# A nanobody on an AraC/XylS-type domain: replacements across the interface

## The target and its site

The target is an HTH araC/xylS-type domain-containing protein from a Verrucomicrobiota bacterium, and the sequence shown may be one domain of it. Domains of this family typically bind DNA and regulate transcription. The binder is a nanobody, a single antibody domain that recognizes its target mainly through three loops, CDR1, CDR2 and CDR3. Structures and binding outcomes alike are computed here, not measured, and experiments could disagree with them.

Target sequence: MFKKATGISFIDYLSRARVEKSQTLLLNPNSRISEAAFASGFHSMTNFNRAFRRIVGRSPTQFRELLPKLRRSGRNGQ

Starting binder sequence: QVQLVESGGGLVQVGGSLRLSCVVSGSFFDLLSVGWYRQAPGKRREMVADIFVLDLKDYAGSVKGRFTISRDNAKKTSYLQMNNVKPEDTGVYYCRLWSGGSYWGQGTQVTVSS

Structure prediction before any mutation:
Amino acid sequence: MFKKATGISFIDYLSRARVEKSQTLLLNPNSRISEAAFASGFHSMTNFNRAFRRIVGRSPTQFRELLPKLRRSGRNGQ
Amino acid sequence: QVQLVESGGGLVQVGGSLRLSCVVSGSFFDLLSVGWYRQAPGKRREMVADIFVLDLKDYAGSVKGRFTISRDNAKKTSYLQMNNVKPEDTGVYYCRLWSGGSYWGQGTQVTVSS
């Protein structure tokens, strides 16, 4: 039913939504990766790391390392 | 079913430019993470560039400053702009999509001649 309407399984849809939420939470440099995973609806770091890597193509740690460089250089200009 | 089709490969002179395109079909979601990889004869397939959500980008050191990855989510297309190409850039270029699994295109040949 869900897969027929969307072309993807409900579990795959849910995993992408949770990973997308975790990416938003990881934008905060003070957040812990485990806290972002929990707040996004994951119950184990193993499942979180696996899903994040499959959907984003990087581990949560690797993804976060890209963000600080952009955020530090992205101040509003005068 | 998800399909990726690369285009834009061909012969280019050293120092020249070439733009590769990757059209993704069959994906319900916007392109969250797309990459370009390349393989020279007898070598392993290597990462060239990745683009993530929020247009975050990562490049192999050998192409940084010369290649630019971009994405058009409305067209479900990723681009690799190759500038100032070198002989070592010769190879088959593949696009890659992460979407609950890893999807690859068939590849497009780039040949850099002097």

Numbering runs sequentially along each chain. The site on the target combines helices and loops. Its nonpolar side includes I55, V56, F63, L66, L67 and L70, with L27 and Y13 nearby, while R16, R54 and R58 add positive charge.

The starting binder meets this mixed surface with matching chemistry. In its CDR2, F52, V53, L54 and L56 supply nonpolar side chains, and D50 and D58 form salt bridges with the target's R58. In its CDR3, W98 covers the target's I55, V56 and G57. In its CDR1, F28, L32 and S33 complete the contact. Each mutant below is compared with the reference, meaning the best design so far.

## CDR3 and CDR2 around V56

The first mutant carries G100R in CDR3. In the reference, G100 has no side chain to offer, but its backbone hydrogen-bonds to the target's R54. Binding of the binder after G100R is predicted to be worse than that of the reference, which stays unchanged. The model finds no reliable placement for R100. A likely reason is that the replacement brings a large, positively charged side chain close to a target arginine.

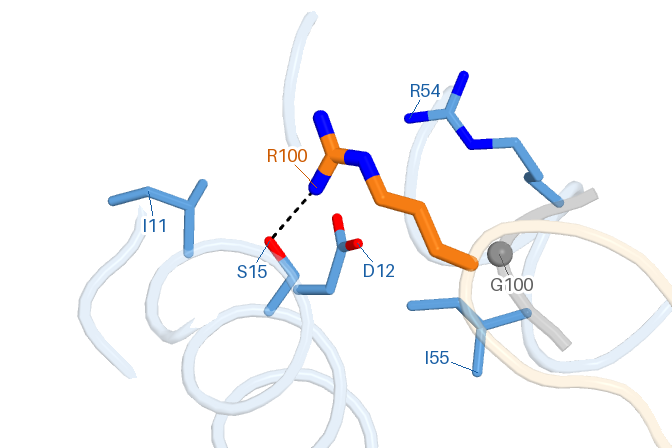
Close-up of G100R, with the old side chain gray, the new one orange and the target's I11, D12, S15, R54 and I55 blue. Each close-up shows one of several predicted models, with close polar atoms joined by dashes; some don't hold up in repeat predictions, and the text doesn't count them.

The next mutant carries F52Y in CDR2. F52 lies against the target's V56, R58 and L66. Following F52Y, the modelled complex shows severely impaired binding, and the reference is kept. Y52 has no dependable pose. The added hydroxyl makes the ring both larger and more polar, which probably suits this largely nonpolar spot poorly.

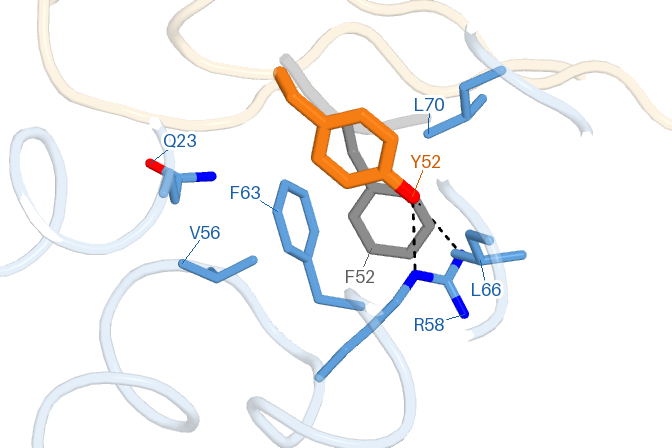
Close-up of F52Y with the target's Q23, V56, R58, F63, L66 and L70.

W98I replaces the CDR3 tryptophan that covers the target's I55, V56 and G57. The W98I mutant will presumably show weaker predicted binding than the reference, which remains in place. I98 is not placed with confidence. Isoleucine is nonpolar too, but it is smaller and lacks the aromatic surface, so lost coverage is a plausible cause.

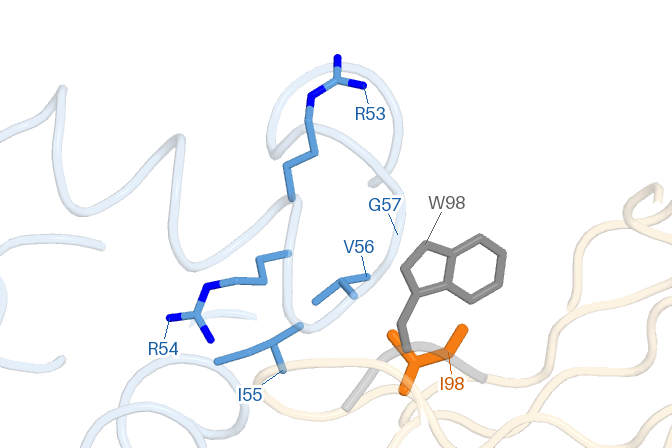
Close-up of W98I with the target's R53, R54, I55, V56 and G57.

## CDR2 and CDR1 along the helices

V53I enlarges a CDR2 side chain that rests on the target's Q23. Given V53I, the mutant is expected to surpass the reference in binding the target, so I53 is carried forward. I53 keeps Q23 and also reaches the target's F63. Elsewhere, the backbone of the binder's D30 gains a hydrogen bond to the target's R16. The slightly larger nonpolar side chain probably helps through F63, though the new bond at D30 may contribute.

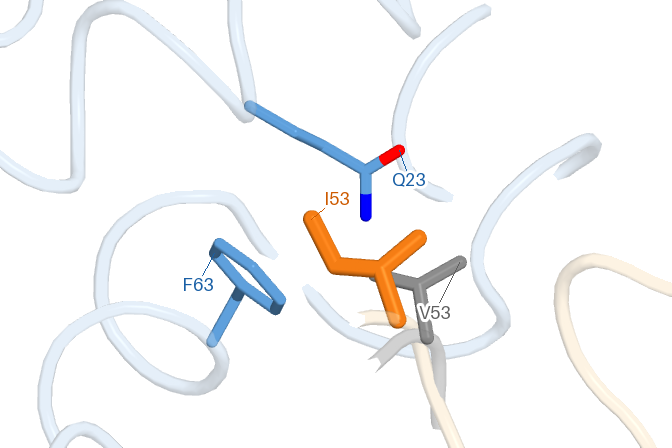
Close-up of V53I with the target's Q23 and F63.

F28Y adds a hydroxyl to a CDR1 phenylalanine that touches the target's T6 and Y13. Model output for F28Y: essentially unaltered binding to the target. The reference keeps F28. Y28 holds no lasting contact with the target, so the contacts listed for F28 do not seem to be decisive by themselves.

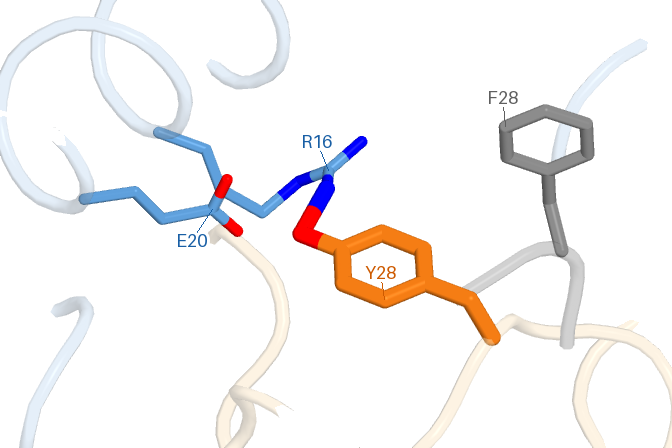
Close-up of F28Y, the old binder laid onto the new pose, with the target's R16 and E20.

S33W puts a bulky aromatic in place of a small CDR1 serine. The side chain of S33 hydrogen-bonds to the backbone of the target's V56 and also packs against that residue. Assessed in the model, the S33W binder falls far below the reference, which is retained. No trustworthy pose emerges for W33. Tryptophan is much larger than serine and probably cannot replace its compact polar contact.

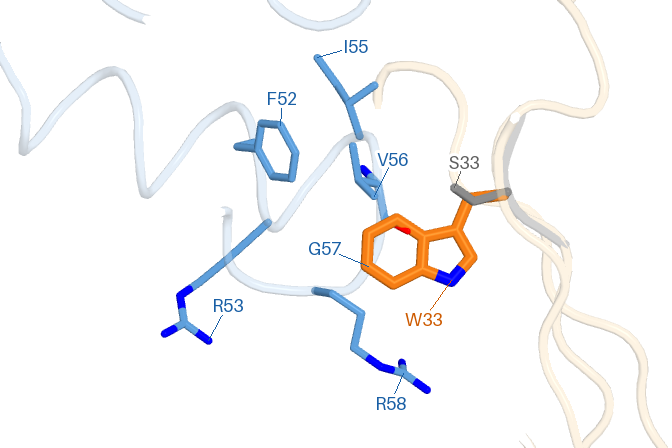
Close-up of S33W, the mutant laid onto the earlier design's pose, with the target's F52, R53, I55, V56, G57 and R58.

L56R exchanges a nonpolar CDR2 side chain for a charged one. L56 sits against the target's F63 and L67. Binding of the binder after L56R is predicted to be far worse than that of the reference, and L56 stays. R56 has no well-defined position. A positive charge is a poor match for these nonpolar neighbors, which likely accounts for much of the loss.

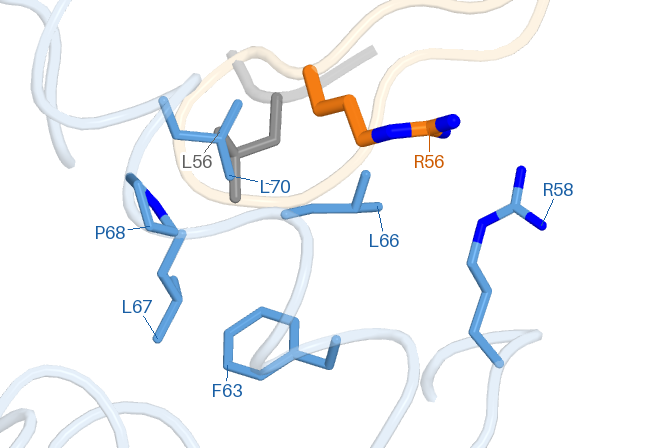
Close-up of L56R with the target's R58, F63, L66, L67, P68 and L70.

F52W returns to the CDR2 phenylalanine against the target's V56, R58 and L66, this time with a larger aromatic. Following F52W, the modelled complex shows severely impaired binding, and F52 is kept. W52 cannot be placed reliably. Tyrosine and tryptophan are both larger than phenylalanine, so limited room at this position would be consistent with both results.

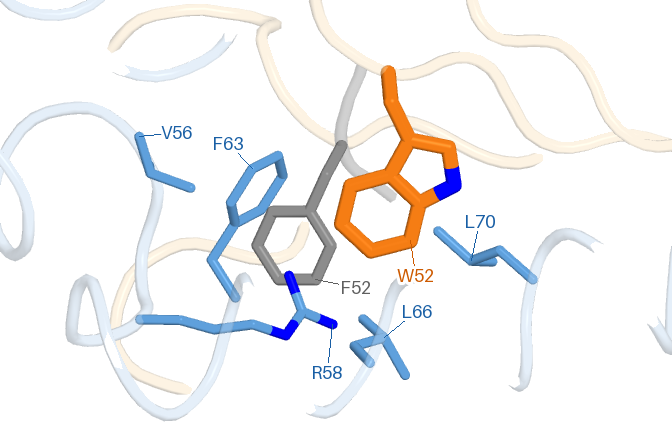
Close-up of F52W with the target's V56, R58, F63, L66 and L70.

## CDR3 beside R54 and I8

G101N gives a side chain to a CDR3 glycine whose backbone pairs with the backbone of the target's R54. The G101N mutant will presumably show weaker predicted binding than the reference, which is unchanged. N101 has only marginal contact with R54, and the binder's F29 loses its packing on the target's I8, Y13 and R16. New contacts from F28, F52 and L56 do not offset this in the prediction. The lost backbone pairing is one possible cause, and the shift in CDR1 is another.

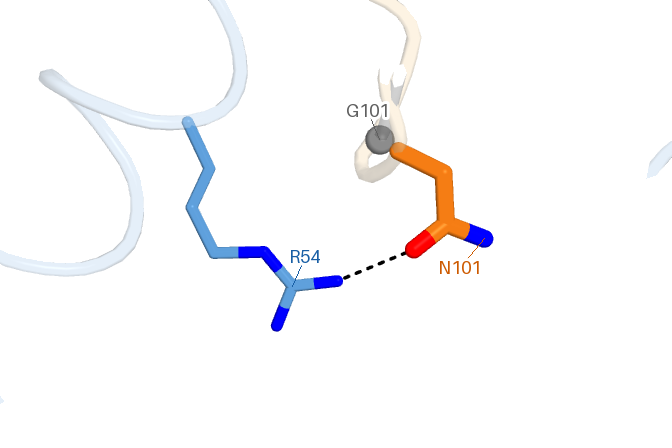
Close-up of G101N with the target's R54.

S99Q lengthens a polar CDR3 side chain. In the current reference, S99 has only slight contact with the target's R16 and R54. Given S99Q, the mutant is expected to surpass the reference in binding the target, and Q99 is carried forward alongside I53. Q99 now packs against the target's I8. Its greater length probably lets it cover surface that serine cannot, while it remains uncharged.

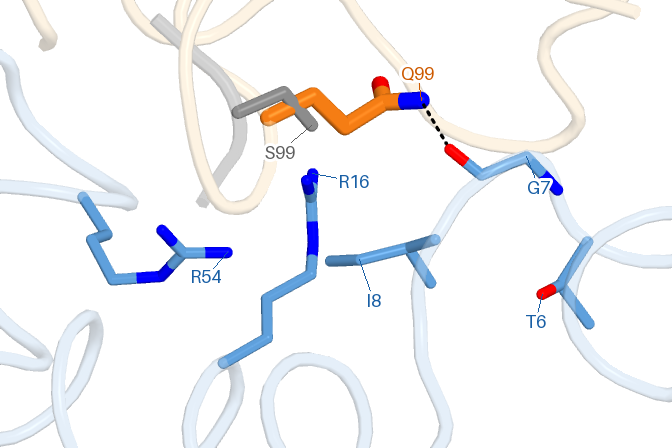
Close-up of S99Q with the target's T6, G7, I8, R16 and R54.

W98L tries another nonpolar side chain in place of the CDR3 tryptophan, which now packs on the target's V56 and G57. Model output for W98L: strongly impaired binding to the target. W98 stays. L98 has no confident placement. As with isoleucine, the replacement is smaller and not aromatic, which supports the inference that the broad ring system matters here.

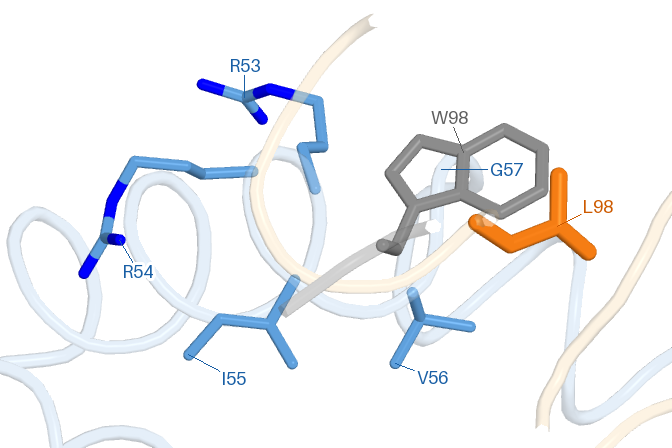
Close-up of W98L with the target's R53, R54, I55, V56 and G57.

## CDR1 and CDR2 between the target's helices

F28Q places a polar, nonaromatic side chain at the CDR1 position that contacts the target's T6. Assessed in the model, the F28Q binder falls far below the reference, and F28 remains. Q28 is left without a reliable pose. Since tyrosine is tolerated here and glutamine is not, the position probably favors an aromatic ring.

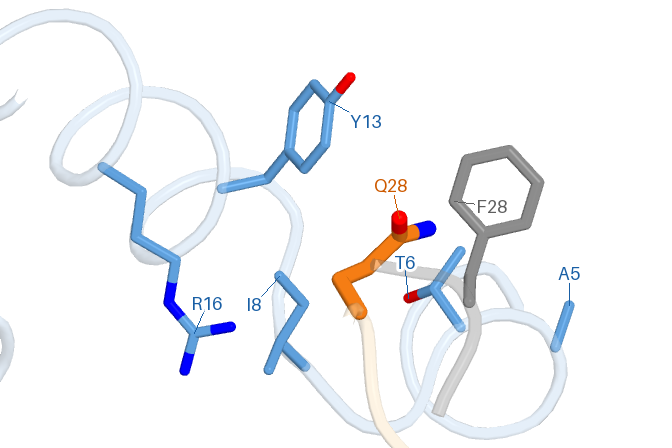
Close-up of F28Q with the target's A5, T6, I8, Y13 and R16.

L54W puts a large aromatic in place of a CDR2 leucine that touches only the target's L27. Binding of the binder after L54W is predicted to be better than that of the reference, so W54 joins I53 and Q99. W54 reaches the target's Q23, T24, L27, F63 and L70. Nearby, I53 gives up Q23, and L56 exchanges L67 for L66. The wider nonpolar surface of tryptophan is the likely source of the gain.

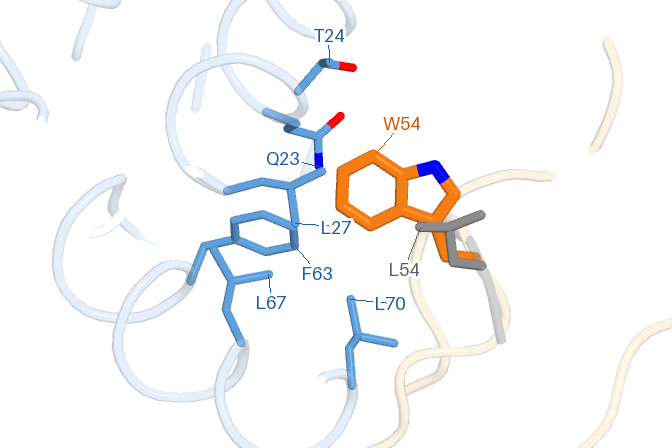
Close-up of L54W with the target's Q23, T24, L27, F63, L67 and L70.

L32F replaces a CDR1 leucine that packs on the target's R16 and E20. Following L32F, the modelled complex shows severely impaired binding, and L32 is kept. F32 has no dependable pose, so the contacts do not explain the loss. The larger, rigid ring may simply fit less well than leucine.

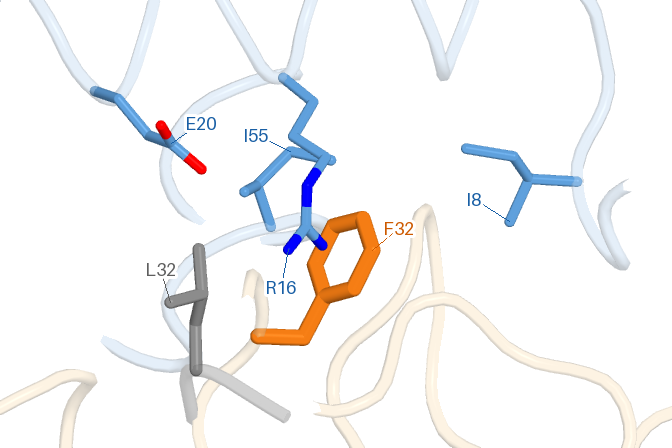
Close-up of L32F, the mutant laid onto the earlier design's pose, with the target's I8, R16, E20 and I55.

L56M offers a longer nonpolar side chain at the CDR2 position that now touches the target's F63, L66, K69 and L70. The L56M mutant will presumably show weaker predicted binding than the reference, which keeps L56. M56 still meets F63 and L66 and gains L67, but it loses K69 and L70. The salt bridge from the binder's D58 to the target's K69 also disappears. Nonpolar character alone therefore seems insufficient here, and the lost salt bridge may matter as well.

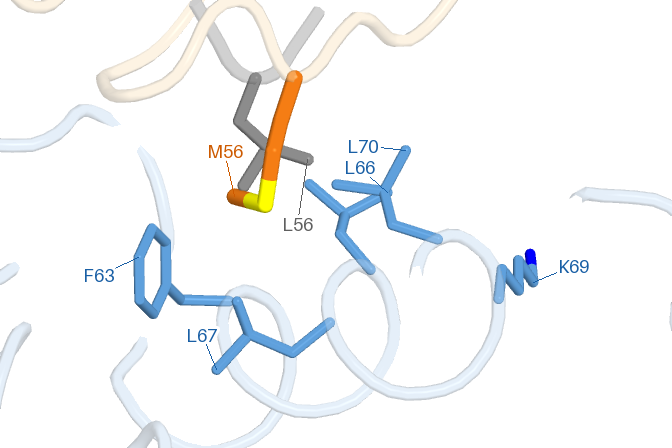
Close-up of L56M with the target's F63, L66, L67, K69 and L70.

## Polar contacts and the loop ends

Y103Q changes a CDR3 tyrosine whose side chain hydrogen-bonds to the backbone of the target's G7. Given Y103Q, the mutant is expected to roughly equal the reference in binding the target. The reference keeps Y103. Q103 has no steady contact with the target, while I53 regains Q23. The lost hydrogen bond apparently contributes little overall, or is offset elsewhere.

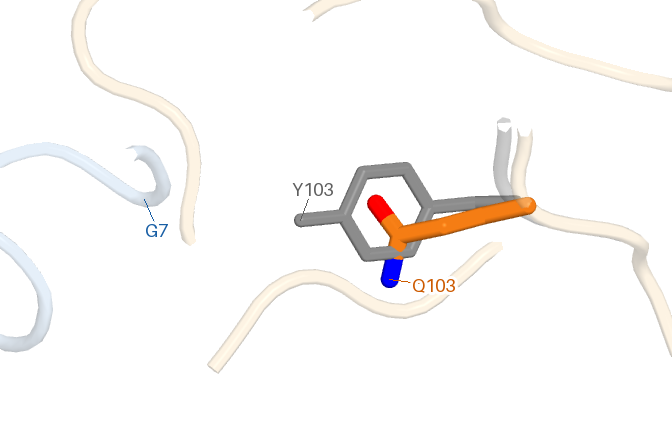
Close-up of Y103Q with the target's G7.

D50I removes a CDR2 aspartate that forms a salt bridge with the target's R58. Model output for D50I: impaired binding to the target. D50 stays. I50 makes only slight contact with the target's G57 and R58, and F28 and F29 lose contacts with T6, I8 and Y13. Isoleucine cannot pair with a positive charge, which is the simplest explanation, although the CDR1 losses may add to it.

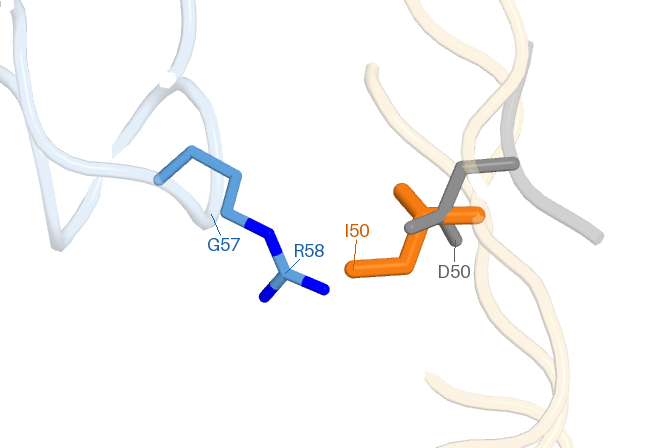
Close-up of D50I with the target's G57 and R58.

G101N is assessed again, now in a reference that also carries Q99 and W54. G101 still pairs through its backbone with the target's R54. Assessed in the model, the G101N binder performs about like the reference, which is kept. The pairing is again reduced to marginal contact, and Q99 loses the target's I8. The contacts do not explain why the same replacement costs less here than before.

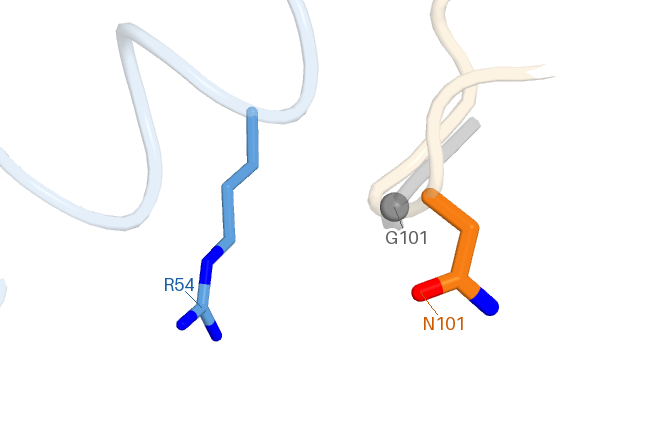
Close-up of G101N with the target's R54.

G26P stiffens the start of CDR1, where G26 lies at the edge of the target's T6 and G7. Binding of the binder after G26P is predicted to be about on par with that of the reference, which keeps G26. P26 has no steady contact with the target, and I53 regains Q23. With so little contact at stake, a small effect is unsurprising.

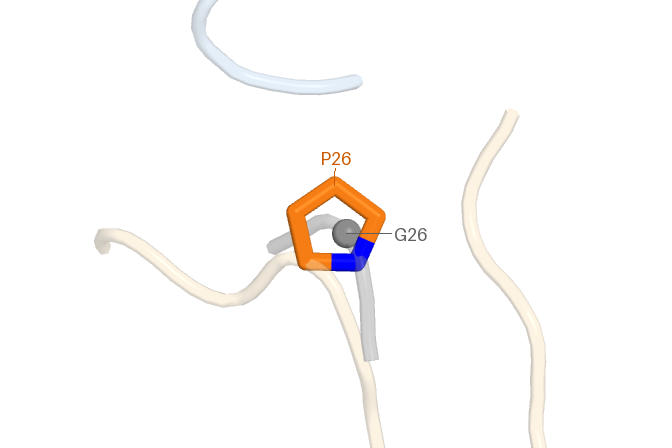
Close-up of G26P, with no target residue close enough to be drawn.

## The final complex

The best design overall carries V53I, S99Q and L54W, and its predicted binding is far better than that of the starting binder. Its interface is modelled with confidence.

Final binder sequence: QVQLVESGGGLVQVGGSLRLSCVVSGSFFDLLSVGWYRQAPGKRREMVADIFIWDLKDYAGSVKGRFTISRDNAKKTSYLQMNNVKPEDTGVYYCRLWQGGSYWGQGTQVTVSS

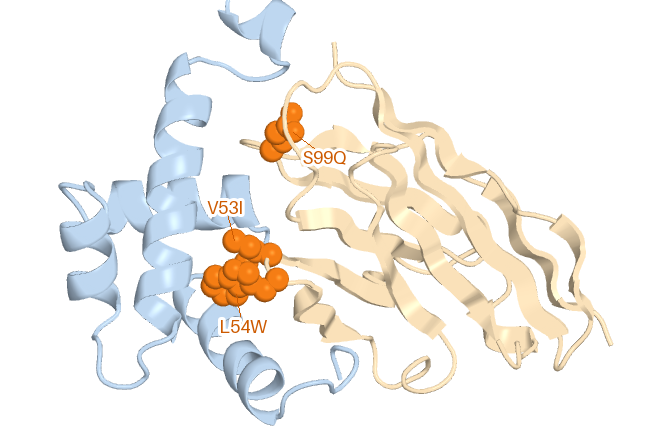
The whole final complex, with the target pale blue, the binder pale orange and the side chains that differ from the start shown as orange spheres.

## What this target wants from a binder

The predictions favor a nonpolar CDR2 set against the target's F63, L66 and L70. Isoleucine at 53 and tryptophan at 54 each improve on the smaller side chain they replace, but size does not help everywhere. Position 52 favors phenylalanine over the larger tyrosine and tryptophan, and position 56 favors leucine over both methionine and arginine.

Around the target's V56, the predictions favor tryptophan at 98, where isoleucine and leucine both lose, and a small serine at 33, where tryptophan loses heavily. In CDR1, leucine at 32 is preferred to phenylalanine, and position 28 appears to want an aromatic ring.

Charge needs the right partner. An aspartate at 50 suits the target's R58 better than isoleucine does, and D58 is well placed to pair with R58 and K69, though no replacement tests it. Arginine is unfavorable in both places where it is tried, at 100 near R54 and at 56 among nonpolar residues. At 99, uncharged glutamine improves on serine, but its contact with I8 may not be the whole reason, since that contact disappears in the second G101N mutant without a clear loss.

Other positions look more forgiving. Proline at 26 and glutamine at 103 change little, while asparagine at 101 gives a loss in one reference and near parity in another, so glycine is the safer choice there. Overall, the predictions favor covering the nonpolar surface with well-sized side chains, keeping acidic groups near the target's basic residues, and avoiding added bulk where the fit already seems close.